Scientist: This site on a Pseudomonadota glyoxalase/bleomycin resistance protein mixes greasy and aromatic side chains with polar and charged ones, across strands and loops. How does a minibinder cover the former while giving the latter suitable partners?

The target sequence is MISHIGIYVENLKNSSEFYIPLLEAINWEVIIKNDFCVAMGKGNIPFFEIYTGKPASSPIHIAFECASKEEVKTFYNTALQLNASDNGKPGYRDYFPDYYSSFVIDQNGHNLEGLYFGK

The starting binder, 63 residues long, is QLMTRESLLKVLEEILEEGDEAQIEVFIRALEPALEDEDYSEEMKEAIRAAIEALREKLRRMQ

The predicted pose of the binder on its target:
């Protein structure tokens, strides 16, 4: 299990204005927010962290676990409202049994997935 | 955007006074890469090292 993921962004304010409302829409919480970092997670456990710094030179793929199919849809629609690009509408995938997900491309080019395992 | 000594000390004081273990750990992770960032002066890097040391000491006392 991965404990947490951290990414570096050139503009923390702009990235926060995307990631905070996106992850709050799927019931994540802000654990810390200051001029240097933001961490999002659940139960006061940070899962996703952003810092000011030089971004990775290549796009990455991150899947955020959702609690239901409804949260996968909410993740997708919220990301689009925050100006992400469509990369796969909510639906079942043939990757594994009961794999329901959606994909968006964020402003940094990262492939973000909302993912729920279940019927 | 580069951190300043003033902004570092302000956030450091807040976290040292009120920060929980998770917040302290995240802030340390945010500060560590600055030690290898050529855009910071050695004087600023020493301030960052001192901040990390203070945060680690508090973390040890909490664990």
């Amino acid at each position: 299990m991965i404990s947490h993921i951290g990414i570096y962004v050139e503009n923390l304010k702009n990235s926060s204005e995307f990631y905070i409302p996106l992850l709050e829409a799927i019931n994540w919480e802000v654990i810390i927010k200051n001029d240097f970092c933001v961490a999002m997670g659940k139960g006061n456990i940070p899962f996703f962290e952003i810092y000011t710094g030089k971004p990775a030179s290549s796009p990455i793929h991150i899947a955020f676990e959702c609690a239901s199919k409804e949260e996968v849809k909410t993740f997708y629609n919220t990301a689009l409202q925050l100006n992400a690009s469509d990369n796969g509408k909510p639906g079942y995938r043939d990757y594994f049994p009961d794999y329901y997900s959606s994909f968006v491309i964020d402003q940094n080019g990262h492939n973000l997935e909302g993912l729920y395992f279940g019927k | 955007q580069l951190m300043t000594r003033e902004s570092l000390l302000k956030v450091l004081e807040e976290i040292l006074e009120e920060g929980d273990e998770a917040q302290i750990e995240v802030f340390i992770r945010a500060l560590e890469p600055a030690l290898e960032d050529e855009d910071y002066s050695e004087e600023m890097k020493e301030a960052i090292r001192a901040a990390i040391e203070a945060l680690r000491e508090k973390l040890r006392r909490m664990q």

Colleague: At the outset, binder helix 2 lays Val26 and Ala30 against the target's strands, and its Arg29 forms a salt bridge with target Glu49. Binder Met3, Val11 and Phe27 gather around target Phe36, in a loop. Every structure and binding effect here is computed from a model of the interface, not measured.

Scientist: Does the binder replacement p.Val11Asn do anything to binding?

Colleague: Yes, it is predicted to strengthen it. Valine at this helix 1 position rests against target Asn34 and Phe36. Asparagine keeps those contacts and hydrogen-bonds to the side chain and backbone of target Asp35, while binder Ser7 also gains a bond to Asp35. The amide probably satisfies polar groups that valine cannot. This becomes the working design.

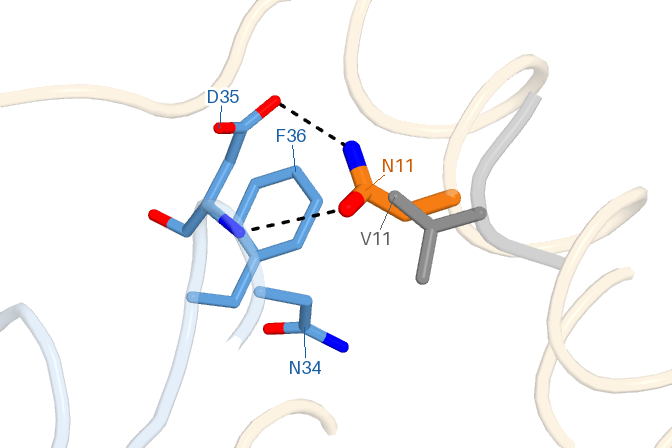
The p.Val11Asn site, with the old side chain in gray, the new one in orange and target Asn34, Asp35 and Phe36 in blue. Only one of the repeated predictions is pictured each time, with dashes for its possible hydrogen bonds; a bond that most other predictions lack is treated as absent in the text.

Scientist: How does p.Leu8Pro with p.Ala30Gly change affinity?

Colleague: It is expected to lower it sharply. Binder Leu8 only grazes target Phe36, while Ala30 sits against target Cys37 and Tyr51. The altered binder cannot be placed reliably, so its contacts are unknown. Proline and glycine both tend to destabilize helices, and either could be responsible.

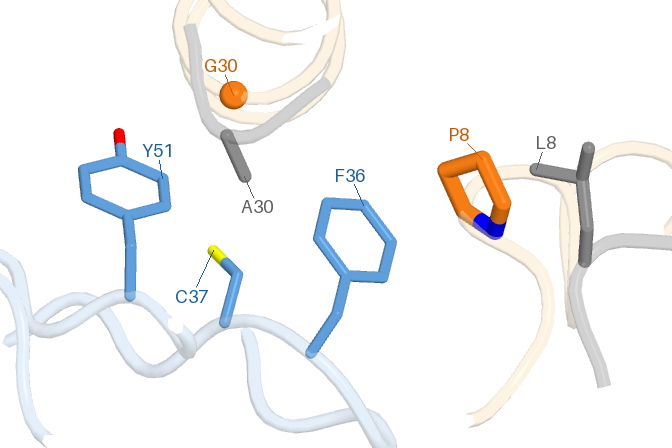
The p.Leu8Pro and p.Ala30Gly sites with target Phe36, Cys37 and Tyr51.

Scientist: Is p.Met3Val bad news for binding?

Colleague: No, the prediction is neutral. Methionine in this binder loop touches target Phe36, and valine touches Asp35 as well. Binder Gln1, Ser7 and Leu8 gain contacts, while Asn11 loses its packing against target Phe36. The rearrangement brings no clear benefit, so the working design keeps methionine.

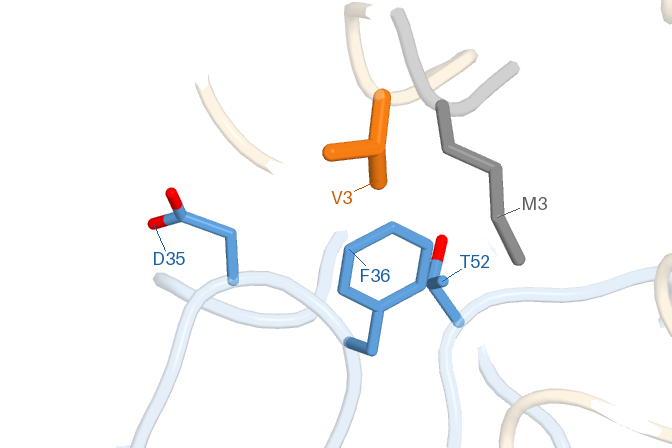
The p.Met3Val site with target Asp35, Phe36 and Thr52.

Scientist: Do p.Leu8Val and p.Ile15Phe make the binder less effective?

Colleague: Yes, much less effective in the model. Both original helix 1 residues only brush the target. Now Val8 meets target Phe36 and Phe15 lies against target Ile32 and Asn34, but binder Ser7 loses its bond to target Asp35. The new shapes may shift the helix, though neither can be blamed separately.

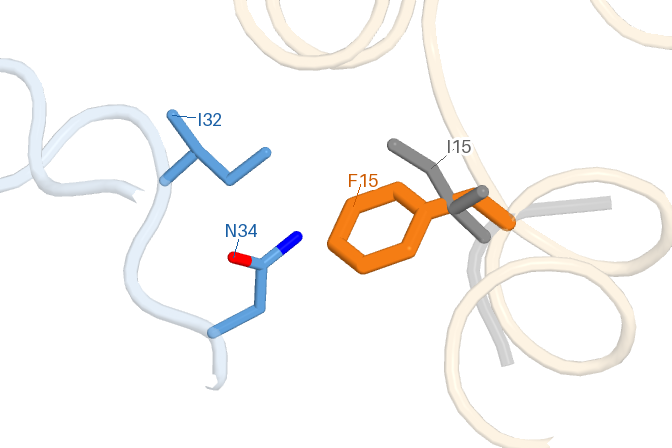
The p.Ile15Phe site with target Ile32 and Asn34.

Scientist: Does p.Ala22Arg with p.Gln23Ala affect binding at all?

Colleague: Yes, it greatly weakens predicted binding. On helix 2, arginine reaches target Ile45 and Pro46, where alanine made little contact. However, shortening Gln23 removes its hydrogen bond to the backbone of target Ile31, and binder Ser7 and Asp20 lose their bonds too. Even with new bonds from binder Arg29, the gains apparently fall short of the losses.

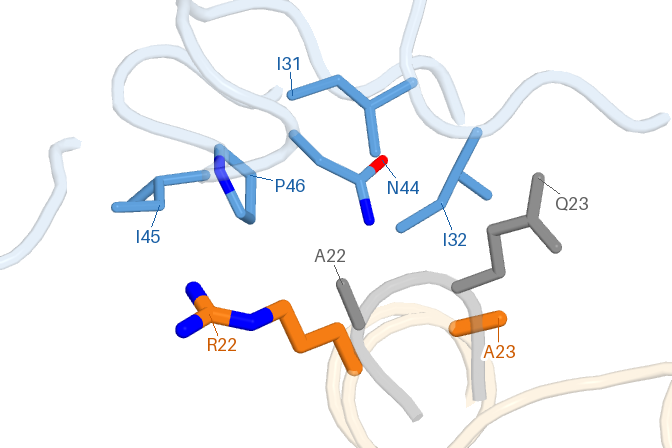
The p.Ala22Arg and p.Gln23Ala sites with target Ile31, Ile32, Asn44, Ile45 and Pro46.

Scientist: What happens to affinity with p.Leu8Phe and p.Ala22Trp?

Colleague: Computed affinity falls steeply. Binder Leu8 lies at the edge of target Phe36, and Ala22 skims target Ile31, Asn44 and Pro46. With both rings added, no dependable binding arrangement emerges. Crowding is plausible, since a light contact need not mean there is room to spare.

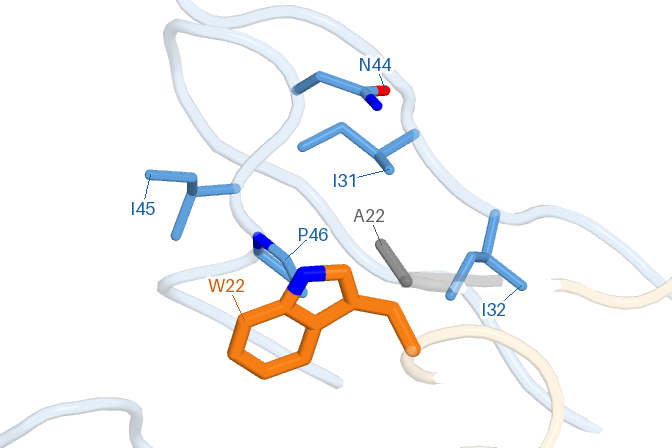
The p.Ala22Trp site with target Ile31, Ile32, Asn44, Ile45 and Pro46.

Scientist: Do p.Asn11Ala and p.Ala30Tyr spell trouble?

Colleague: Yes, modelled binding suffers badly. Ala11 touches target Phe36 but gives up the hydrogen bonds to target Asp35, and binder Ser7 loses its bond too. Tyr30 meets target Phe36 and Tyr51, while it and binder Val26 no longer pack against target Cys37. The ring may be lifting helix 2, compounding the polar loss.

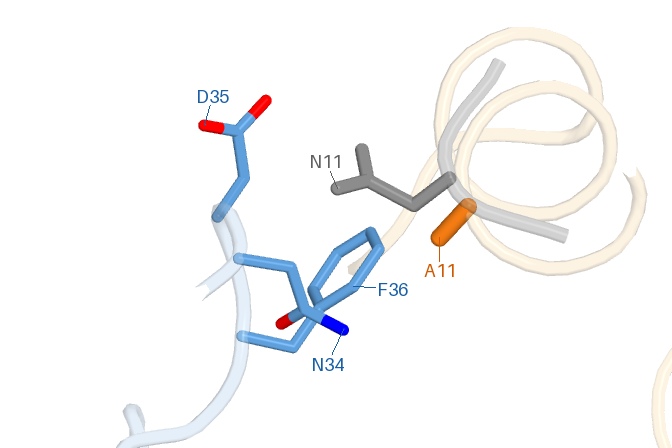
The p.Asn11Ala site with target Asn34, Asp35 and Phe36.

Scientist: Is the binder less effective with p.Gln1Asn and p.Asp20His?

Colleague: Yes, it is predicted to be. Binder residue 1 hardly engages target Glu10 and Thr52 in either form. In the loop between helices 1 and 2, Asp20 hydrogen-bonds to target Asn44, whereas histidine merely rests against it. That lost bond is the likelier cause.

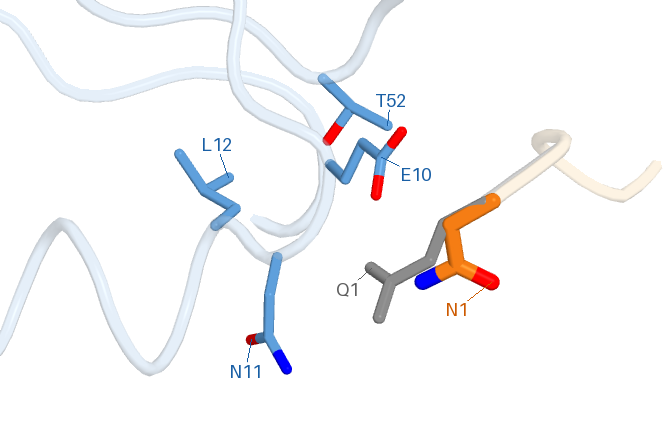
The p.Gln1Asn site with target Glu10, Asn11, Leu12 and Thr52.

Scientist: Do p.Phe27Tyr and p.Arg29Gln make any difference?

Colleague: Yes, they weaken computed binding severely, leaving the binder's placement uncertain. Phe27 normally contacts target Phe36, while Arg29 bonds to target His4, lies against Tyr51 and pairs with Glu49. Glutamine lacks the charge for that salt bridge, and tyrosine's hydroxyl may be costly to bury. Their effects cannot be separated here.

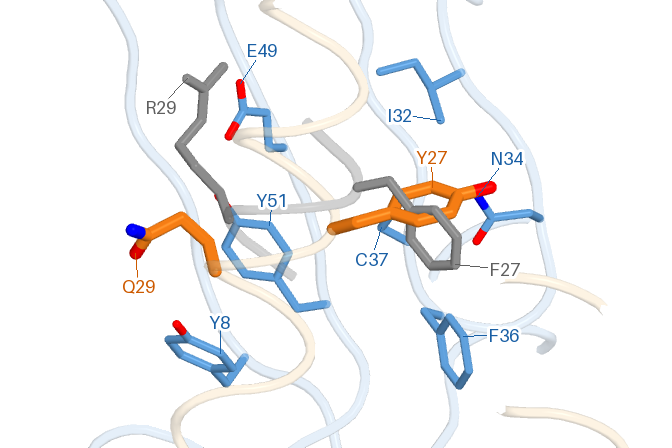
The p.Phe27Tyr and p.Arg29Gln sites with target residues including Phe36, Glu49 and Tyr51.

Scientist: How does affinity respond to p.Met3Tyr with p.Phe27Leu?

Colleague: It is expected to drop. Both positions still touch target Phe36, and helix 1 gains some packing, but binder Ser7 loses its hydrogen bond to target Asp35. Leucine may be a poorer partner for the target's ring than phenylalanine, although Tyr3 could also contribute.

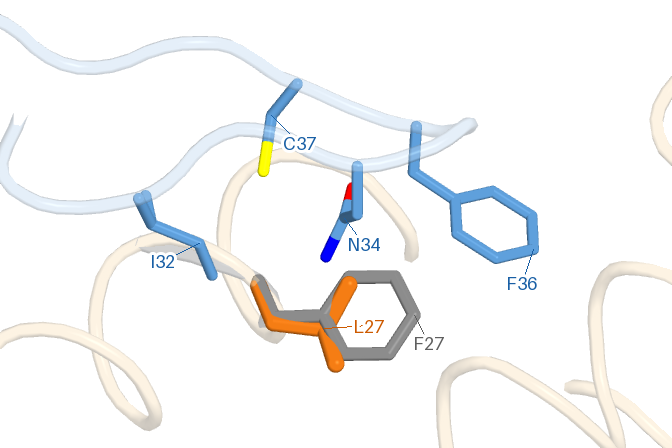
The p.Phe27Leu site with target Ile32, Asn34, Phe36 and Cys37.

Scientist: Is p.Ser7Val paired with p.Phe27Leu bad news?

Colleague: Yes, predicted binding suffers. Val7 nestles against target Asp35 and Phe36 but has no hydroxyl to hydrogen-bond with, and Leu27 again touches target Phe36. Both Leu27 designs sacrifice an aromatic ring and the Ser7 bond, so either loss could explain them.

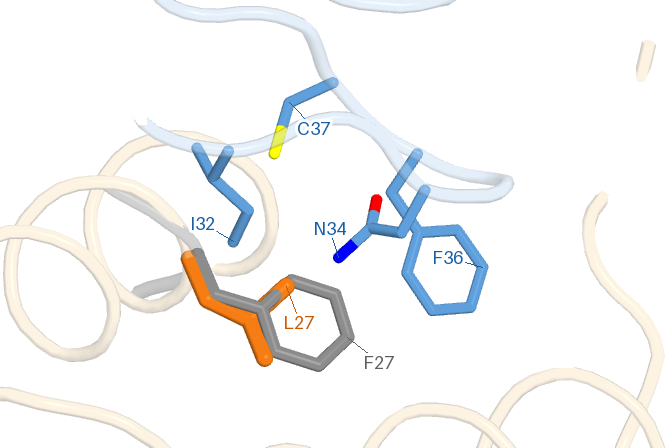
The p.Phe27Leu site beside target Ile32, Asn34, Phe36 and Cys37.

Scientist: Do p.Ser7Asn and p.Asp20Ala render the binder less effective?

Colleague: Yes, according to the model. Asn7 scarcely reaches target Asp35, to which serine was bonded, and Ala20 has no stable contact in place of the bond to target Asn44. Asparagine is polar too, which suggests that length and geometry matter at position 7.

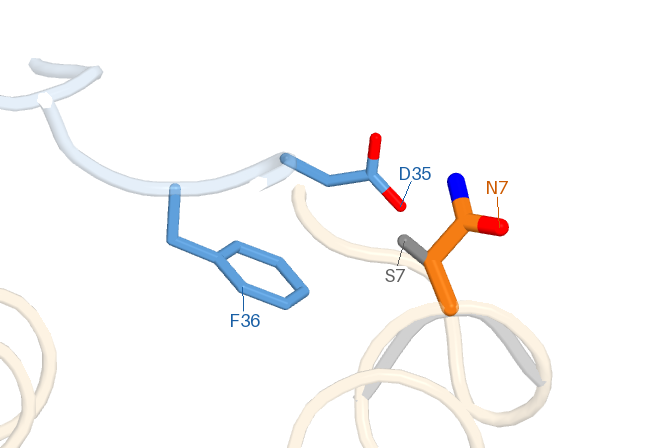
The p.Ser7Asn site with target Asp35 and Phe36.

Scientist: Does p.Asn11Val with p.Pro33Tyr do anything to binding?

Colleague: Yes, it is predicted to weaken it. On helix 2, Tyr33 keeps proline's contact with target Tyr8, adds Gly53 and bonds to the backbone of target Lys54. Restoring Val11, however, removes the bonds from binder positions 7 and 11 to target Asp35. That reversal could account for the decline, leaving tyrosine's own effect unclear.

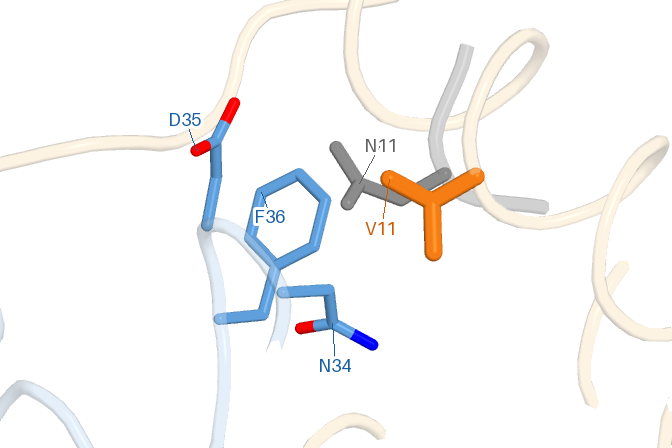
The p.Asn11Val site with target Asn34, Asp35 and Phe36.

Scientist: How does p.Gln1Ser change affinity?

Colleague: It probably leaves it about unchanged, the model suggests. Glutamine only skirts target Glu10 and Thr52, while serine makes a backbone-to-backbone hydrogen bond with Glu10. A bond at a mobile chain end may be worth little. The working design still carries only p.Val11Asn.

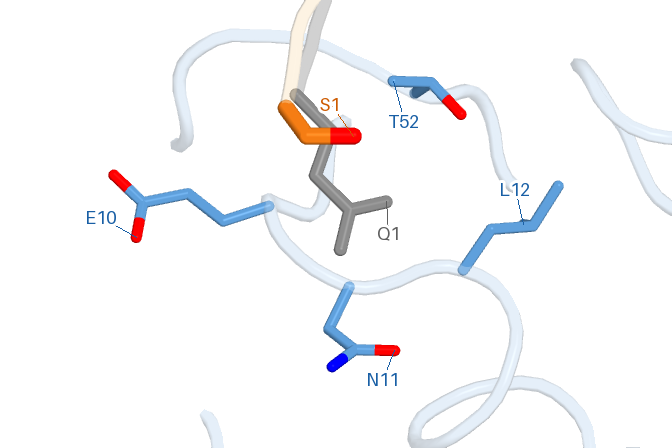
The p.Gln1Ser site with target Glu10, Asn11, Leu12 and Thr52.

Scientist: Are p.Asp20Glu and p.Ala22Lys bad for binding?

Colleague: Yes, computed binding suffers. Glu20 preserves the hydrogen bond to target Asn44, and Lys22 leans on target Pro46 more than alanine does. These contacts do not explain the decline.

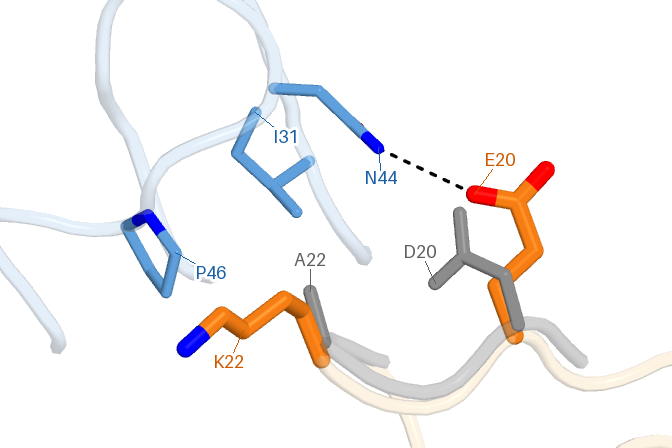
The p.Asp20Glu and p.Ala22Lys sites with target Ile31, Asn44 and Pro46.

Scientist: Does p.Ala22Lys with p.Phe27His leave the binder less effective?

Colleague: Yes, far less effective by prediction. Lys22 again meets target Pro46. His27 retains target Phe36, adds Ile32 and Cys37, and bonds to Asn34, but binder Asn11 loses its packing and backbone bond with target Asp35. A polar ring may suit this greasy patch poorly, and lysine may share the blame.

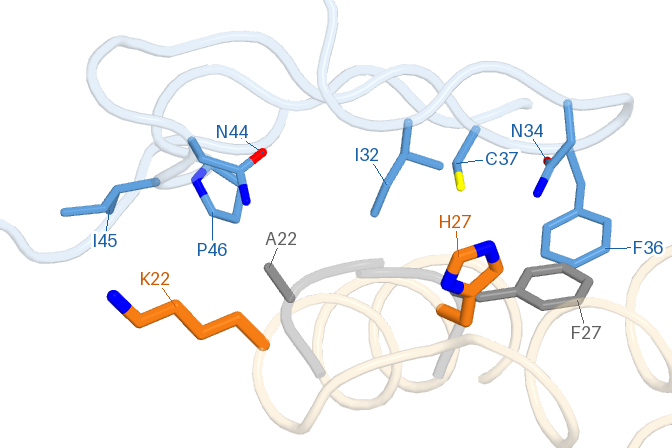
The p.Ala22Lys and p.Phe27His sites with target residues including Ile32, Asn34, Phe36, Cys37 and Pro46.

Scientist: Do p.Met3Val and p.Pro33Gly together affect binding?

Colleague: Yes, they strengthen predicted binding greatly, and both enter the working design. Val3 adds contact with target Asp35, binder Leu8 settles against target Phe36, and the Gln1 backbone bonds to target Thr52. Yet valine alone does the same with no clear benefit, which points to glycine or to the combination. Gly33 largely gives up proline's contact with target Tyr8, so contacts do not explain the gain. Removing a proline from helix 2 may let it sit more comfortably.

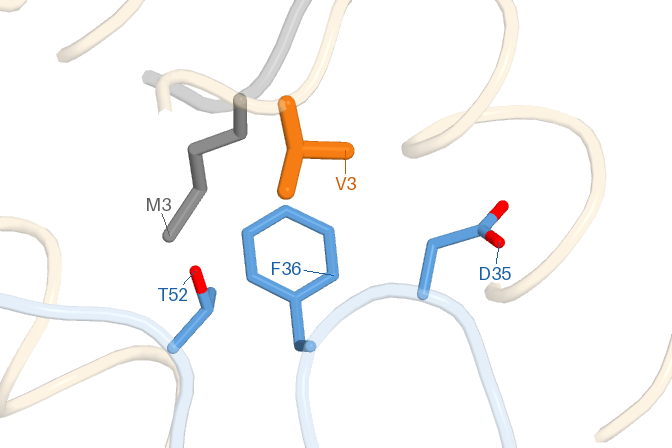
The p.Met3Val site beside target Asp35, Phe36 and Thr52.

Scientist: What does p.Ile15Val do to that design's affinity?

Colleague: Expected affinity stays about the same. In this working design Ile15 rests on target Ile32, while the shorter valine only just reaches Ile32 and Asn34. That contact seems to contribute little, and isoleucine stays.

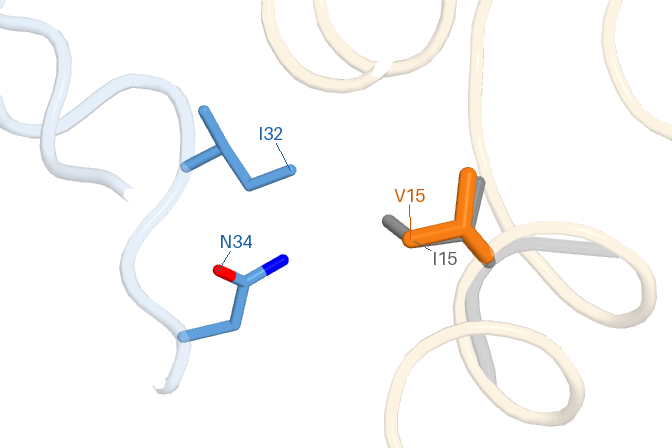
The p.Ile15Val site with target Ile32 and Asn34.

Scientist: Which design comes out best overall?

Colleague: The one carrying p.Met3Val, p.Val11Asn and p.Pro33Gly. It is predicted to bind far better than the starting binder, with a confidently modelled interface.

Its sequence is QLVTRESLLKNLEEILEEGDEAQIEVFIRALEGALEDEDYSEEMKEAIRAAIEALREKLRRMQ

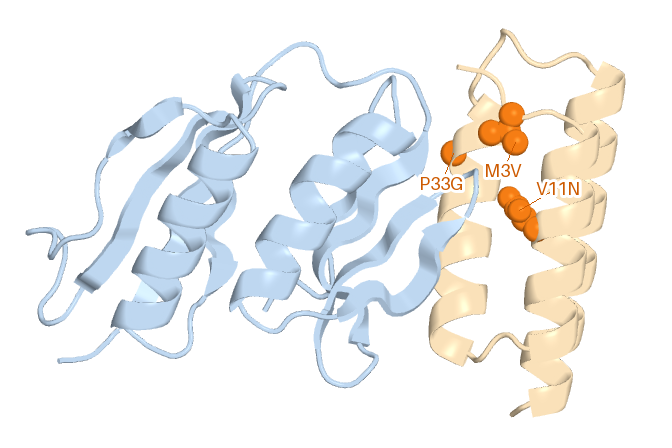
The whole final complex, with the target in pale blue, the binder in pale orange and the side chains that differ from the start as orange spheres.

Scientist: So what does this target want from a binder?

Colleague: The predictions favor a hydrophobic centre edged with well-placed polar groups. Binder Val26 and a small Ala30 cover the strands around target Cys37, while aromatic Phe27 joins Val3, Leu8 and Leu31 around target Phe36. The clearest single lesson is an amide at binder position 11, which bonds to target Asp35 alongside the binder's Ser7 hydroxyl. The favored design also keeps binder Asp20 bonded to target Asn44, Gln23 to the backbone of target Ile31, and positively charged Arg29 to target His4 and Glu49. Glycine at 33 is favored in company with valine at 3, and positions 1 and 15 tolerate serine and valine respectively.

The predictions disfavor designs that trade those hydrogen bonds for extra packing, enlarge binder positions 15, 22 or 30, replace Phe27 or Arg29, or combine proline at 8 with glycine at 30. Those warnings come from paired replacements, so they are firmer for the combinations than for any one residue.